Swapping antibody side chains against an Acinetobacter ABM domain

The target is an ABM domain-containing protein from Acinetobacter.

Target sequence: MVKLSGQLICESEQELNIVIKCLPEHIKLTRQEQGCVSFEVKQSQNPLIWDVHEVFENRQSFENHQRRISGSVWGIKTQHIQRLYEITLD

Starting antibody Fv: VH: QVQLVQSGAEVKKPGASVKVSCKASGYDLKTGLINWMRQAPGQGLEWMGWIIQLLGLTKYADKFQGRVTFTLDTSISTAYMELSRLRSDDTAVYYCARLTRSIKAPVYWGQGTLVTVSS VL: DVVMTQSPLSLPVTLGQPASISCRSSQSLEVIIFMIQQHWYLQKPGQSPQLLIYKDDSRDSGVPDRFSGSGSGTDFTLKISRVEAEDVGVYYCMQNSNARYTFGQGTKLEIK

Predicted structure:
Amino acid sequence: MVKLSGQLICESEQELNIVIKCLPEHIKLTRQEQGCVSFEVKQSQNPLIWDVHEVFENRQSFENHQRRISGSVWGIKTQHIQRLYEITLD
Amino acid sequence: QVQLVQSGAEVKKPGASVKVSCKASGYDLKTGLINWMRQAPGQGLEWMGWIIQLLGLTKYADKFQGRVTFTLDTSISTAYMELSRLRSDDTAVYYCARLTRSIKAPVYWGQGTLVTVSS
Amino acid sequence: DVVMTQSPLSLPVTLGQPASISCRSSQSLEVIIFMIQQHWYLQKPGQSPQLLIYKDDSRDSGVPDRFSGSGSGTDFTLKISRVEAEDVGVYYCMQNSNARYTFGQGTKLEIK
């Protein structure tokens, strides 16, 4: 199991609006990936901060996910938004 | 221009606590991270943890978990680091540092606060 | 935790000559897209650390072009093409992957 958790931190309303616009399709595509066990991105009490929790079956599934993101609408539009994530590999 | 001004040097006895302040002035990021580091005399830099300015969400280095607490007073743009149950090997210069939006690494550093722990 | 290992720990250099400092991470820093960063700091005597190179190879504002960073994955290098007297101090590599920040041990650069 590969577990990722942490925060996606928007620093402006512009960044927040990008996340709001792009996130629904990103969630849909991620949950359709082979080896995605769970994928949750929820707005926190502070609207600019998003809580992220991801679980993938194995390292390969997680790396495939990372590779898909890099060329996706989500990846391109949100690449400058700060991420503070931790990964646990089991 | 962003500046971080820390509280003055402190002398403490073993078993006591210390609270170091870090006041930001100039333009301040609403969602910025404040990192805390320390440096024992003649030693390298050691990361202690961070706090997210708006929510007070924290991450502590494992070594300090249970002894360190970061807090914020956003009304005066001030972050605090409190280290409890001090011992002589906690003698160090303590630094706060902030990231900028574009770089996302610690760019603005406080001047440092010397905390001396001696009997 | 990711461990950052610097080499050498002490670096005496003749004024005007090149210098090179290596940093190796215990884990690859390219696991999470858009988050992986390795940085170089200089702490001059009696001063707070200052950022030199961020994101492996980008110079911070005001840093002379004689400083350059390179590397990826686990191996990173800071180079100074011609050492000047003002370059004296301790150089640290630092990483911020996995939402934790770790520093190398430092490399003390001195003019011999």

All structures and outcomes here are a model's predictions, unverified by measurement.

The first mutant is heavy-chain L55Y + light-chain N98D, numbering each chain sequentially. L55 rests against the target's N46 and I49, while N98 touches E86 and hydrogen-bonds to the I87 backbone. Judged against the starting baseline, the predicted hold is about the same, so neither swap stays. Tyrosine keeps leucine's partners, and aspartate loses the hydrogen bond.

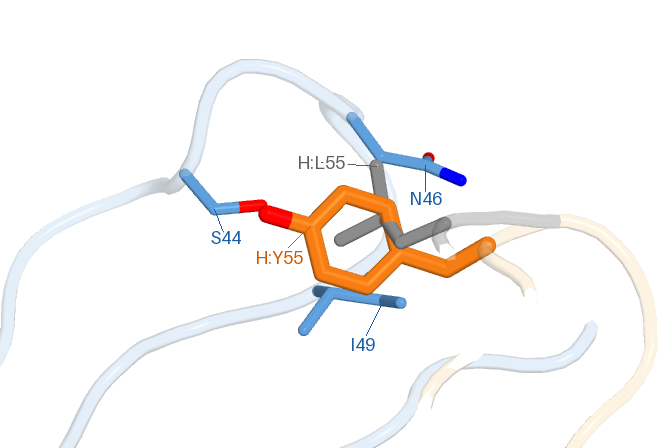
Heavy-chain L55Y beside target S44, N46 and I49, with the old side chain gray, the new one orange and target residues blue. Here and below, any dashes link polar atoms that lie close in one sampled model; a bond that most other predictions lack is treated as absent in the text.

Next is light-chain I33P + M35Y. I33 lies against the target's helical Q66, I69 and S70, its backbone hydrogen-bonding to Q66, and M35 touches R83 and Y85. Predicted affinity trails the baseline's by a wide margin. No reliable pose emerges. Proline, which restricts the backbone and lacks an amide hydrogen, may distort the loop.

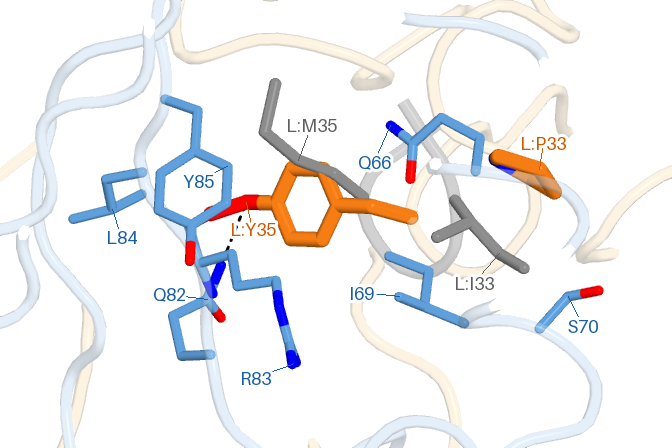
Light-chain I33P + M35Y with target Q66, I69, S70, R83 and Y85.

Heavy-chain L33Y + L55H comes with light-chain I33L + F34N. The old heavy-chain pair touches target L84, N46 and I49; I33 meets the Q66 helix, and F34 meets G75, Q79 and R83. With these swaps, computed binding falls. The heavy-chain replacements add contacts, but light-chain L33 keeps only I69, and N34 trades its packing for a hydrogen bond to the Q79 backbone. Lost light-chain packing probably outweighs the gains.

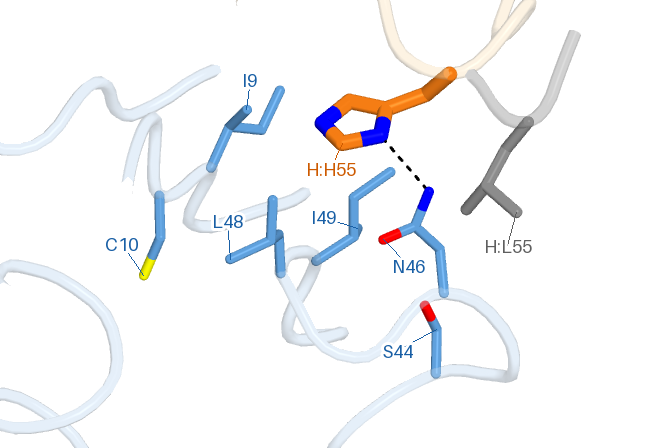
Heavy-chain L55H with target N46, L48 and I49.

In heavy-chain K104L + light-chain Y101D, the outgoing lysine touches target H80 and Q82 and hydrogen-bonds to the H80 backbone, while the tyrosine grazes L84. The binder is predicted to underperform the baseline. Leucine keeps only Q82, and aspartate finds no steady partner. Either losing lysine's amine or adding an acid could be responsible.

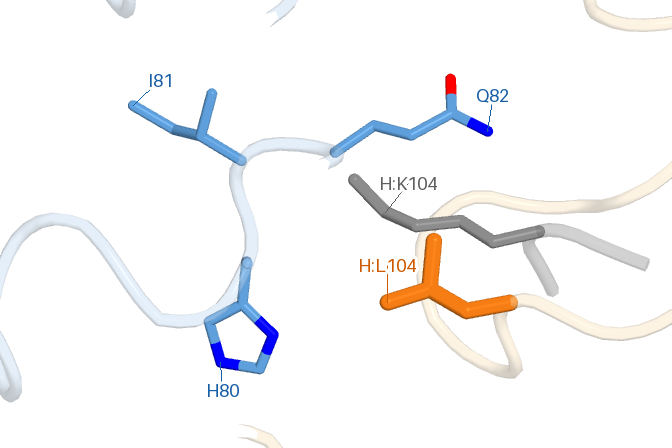
Heavy-chain K104L with target H80, I81 and Q82.

Heavy-chain K104A with light-chain R100E + Y101D changes those positions again, along with an arginine salt-bridged to target E86. The modelled hold is far looser than the baseline's. There is no dependable pose to inspect, but a glutamate facing E86 would plausibly turn attraction into repulsion.

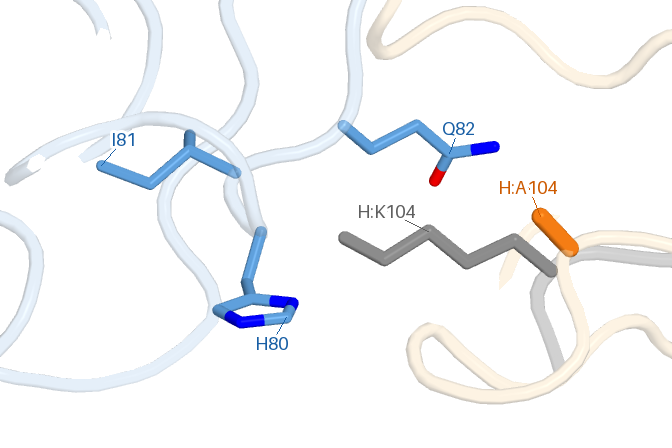
Heavy-chain K104A, laid onto the earlier design's pose, with target H80, I81 and Q82.

Now consider heavy-chain L55A + S102Y with light-chain V31L + M35Y. L55 touches target N46 and I49, S102 has no steady partner, V31 skims F62, Q66 and I87, and M35 meets R83 and Y85. Predicted affinity exceeds the baseline's, making this the new baseline. L31 packs against R59 and F62, Y102 reaches H80, and Y35 keeps methionine's partners. Longer side chains at 31 and 102 may more than repay the packing that A55 gives up.

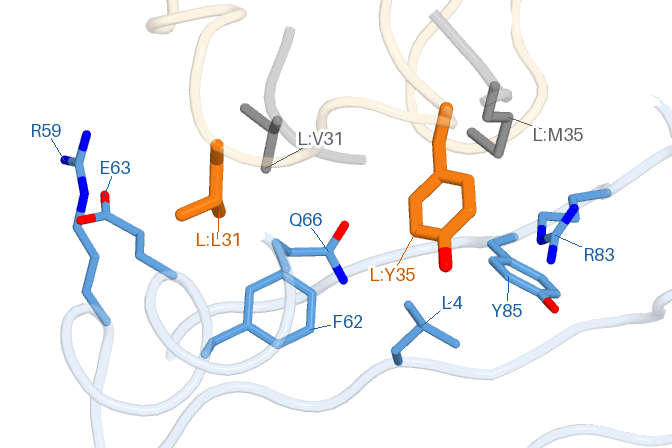
Light-chain V31L + M35Y with target R59, F62, R83 and Y85.

Heavy-chain L33S + light-chain L31V shortens two leucines, the first on target L84 and the second on R59 and F62. Computed binding falls. The pose shifts, serine and valine make only glancing contact, and heavy-chain W50 also leaves L84. One or both leucines likely help seat the antibody.

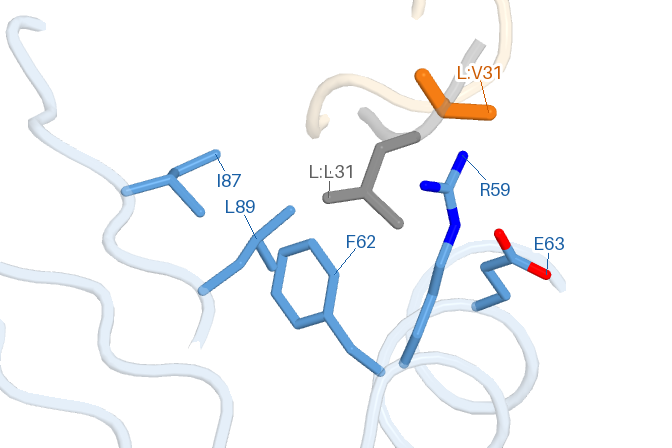
Light-chain L31V with target R59, F62 and I87.

Heavy-chain I52L + L57R is paired with light-chain I32L. I52 touches target I9 and L84, L57 touches Q7, and I32 touches I87. This binder is predicted to outbind the baseline and replaces it. R57 hydrogen-bonds to Q7 and forms a salt bridge with D51, L32 adds F62, and L52 keeps I9. Arginine seems better suited than leucine to that polar patch, though its share of the gain is unknown.

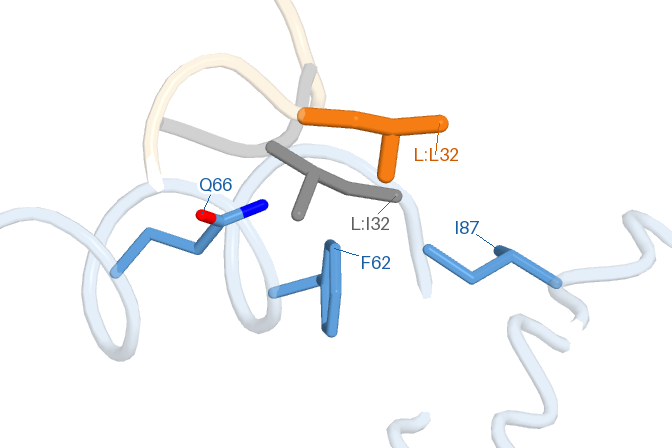
Light-chain I32L with target F62, Q66 and I87.

Light-chain Y35T + N98M replaces a tyrosine now on target Q66, R83 and Y85 and the asparagine bonded to the I87 backbone. The predicted hold is firmer, and both swaps join the baseline. T35 keeps only R83, but M98 and light-chain L31 pack against I87, and light-chain I33 regains a backbone hydrogen bond to Q66. Better nonpolar cover for I87 may explain the gain.

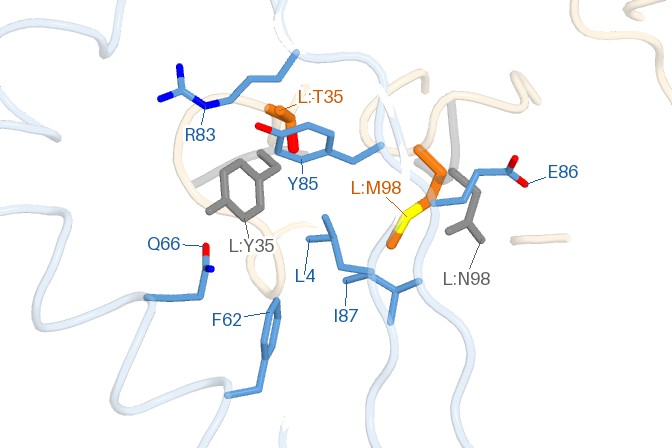
Light-chain Y35T + N98M with target R83, Y85, E86 and I87.

Next, heavy-chain R57L + K104H accompanies light-chain S97I. R57 engages target Q7 and D51, K104 meets Q82 and the H80 backbone, and S97 has no lasting contact. Expected affinity trails the baseline's badly. The D51 salt bridge and the hydrogen bonds to Q7 and H80 vanish, while I97 only brushes Y85. Those polar losses are the likely cost.

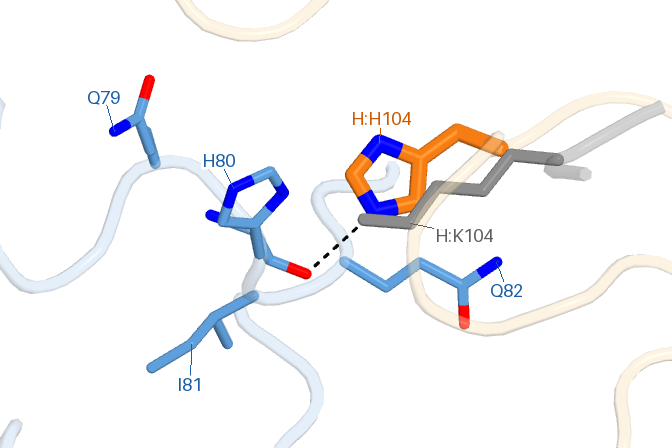
Heavy-chain K104H with target Q79, H80, I81 and Q82.

Heavy-chain R101K + light-chain T35Y changes an arginine that grazes target E11 and the threonine on R83. Computed binding rises, and this becomes the baseline. K101 makes only light contact, while Y35 lies against R83 and hydrogen-bonds to its backbone. That bond may help, but since removing this tyrosine also accompanied a gain, its value may depend on its neighbors.

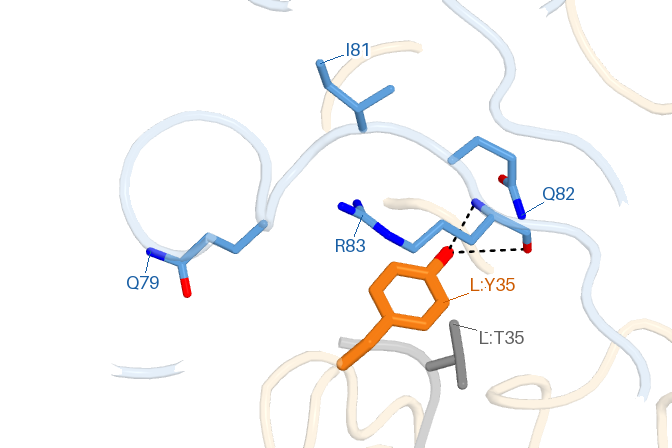
Light-chain T35Y with target Q79, I81, Q82 and R83.

Light-chain Y35L + M98Y alters the residues on target R83 and I87. The binder is predicted to roughly match the baseline, which stays. L35 loses the hydrogen bond but adds Y85, and Y98 still covers I87. Both positions seem to accept more than one bulky side chain.

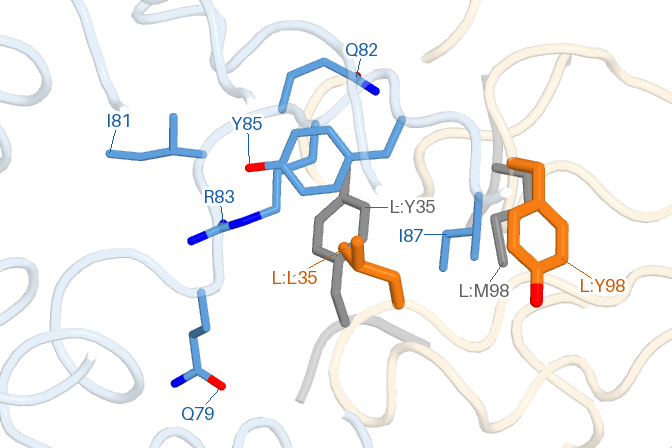
Light-chain Y35L + M98Y with target R83, Y85 and I87.

Heavy-chain L52W + L99N arrives with light-chain F34Y. L52 touches target I9 and I49, L99 skims Q82, and F34 sits among Q66, I69, S70 and R83. The modelled hold is much looser than the baseline's. The pose shifts, W52 meets I9 and Q82, N99 has no steady partner, and Y34 hardly reaches the helix. The larger replacements may not fit the original seating.

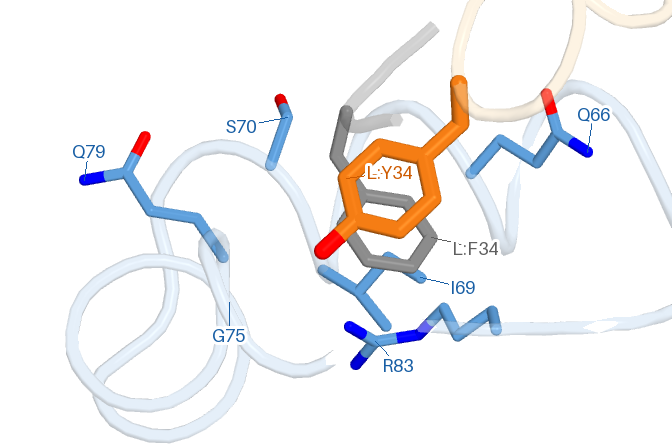
Light-chain F34Y with target Q66, I69, S70 and R83.

Heavy-chain T100Q + K101N changes two peripheral residues: both graze target E11, and K101 also skims S12, Q14 and E15. Predicted affinity falls far short of the baseline's. Q100 finds no steady partner, and N101 settles on E11 and Q82, both of which heavy-chain K104 loses. Displacing K104 and removing a positive charge near the glutamates could each hurt.

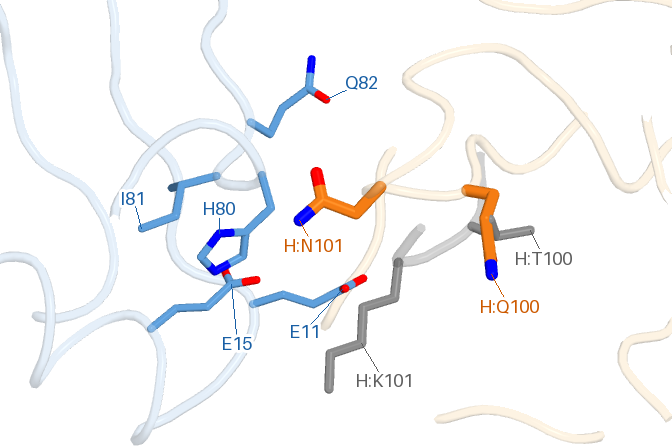
Heavy-chain T100Q + K101N, with the old binder laid onto the new pose, beside target E11, E15 and Q82.

Heavy-chain K104N is combined with light-chain L31F + Y35F. K104 now forms salt bridges with target E11 and E15, L31 touches R59, F62 and I87, and Y35 bonds to the R83 backbone. Computed binding drops sharply. Both phenylalanines pack broadly, but K104's salt bridges and the R83 bond disappear, as does the backbone pairing of light-chain A99 with target Y85. Extra packing apparently cannot make up for them.

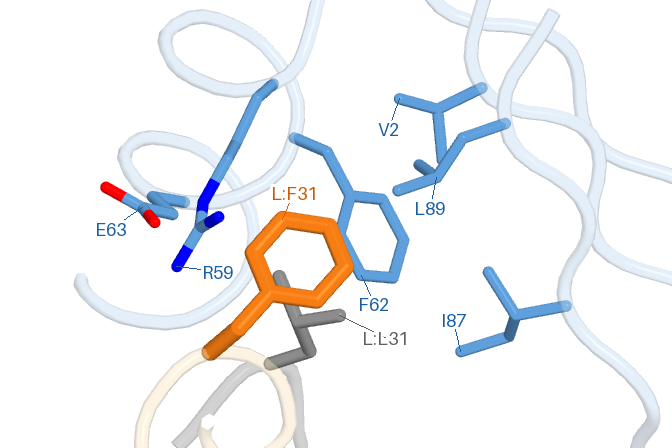
Light-chain L31F with target V2, R59, F62, E63 and L89.

The best design overall carries heavy-chain I52L + L55A + L57R + R101K + S102Y and light-chain V31L + I32L + M35Y + N98M. Its predicted binding is far stronger than the starting antibody's, and its interface is modelled with confidence.

Final sequence: VH: QVQLVQSGAEVKKPGASVKVSCKASGYDLKTGLINWMRQAPGQGLEWMGWILQLAGRTKYADKFQGRVTFTLDTSISTAYMELSRLRSDDTAVYYCARLTKYIKAPVYWGQGTLVTVSS VL: DVVMTQSPLSLPVTLGQPASISCRSSQSLELLIFYIQQHWYLQKPGQSPQLLIYKDDSRDSGVPDRFSGSGSGTDFTLKISRVEAEDVGVYYCMQNSMARYTFGQGTKLEIK

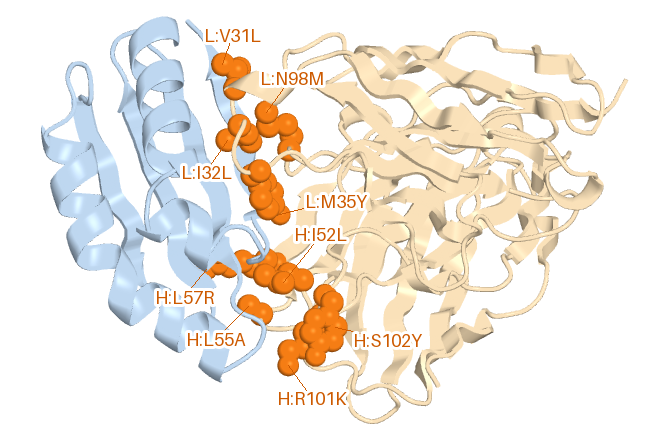
The final complex, with the target pale blue, the binder pale orange and side chains that differ from the start as orange spheres.

Against this target, the predictions favor a nonpolar center. Heavy-chain L33 and W50 cover target L84, heavy-chain L52 and L54 cover I9, L48 and I49, and light-chain L31, L32 and M98 gather around I87. Light-chain I33 and F34 supply hydrophobic packing along the Q66 helix, while light-chain A99 pairs with the Y85 backbone. Heavy-chain 55 and light-chain 35 and 98 appear more forgiving.

Around that center, they favor complementary charges: heavy-chain R57 for target D51, heavy-chain K104 for E11 and E15 with a basic residue nearby at 101, heavy-chain K59 and light-chain R100 for E86, and light-chain E30 for R59. Because swaps always came in groups, single-residue lessons remain inferences. Still, the predictions argue against removing the basic residues, shrinking the central leucines, adding bulk at heavy-chain 52, or putting proline at light-chain 33 or a polar group at light-chain 34.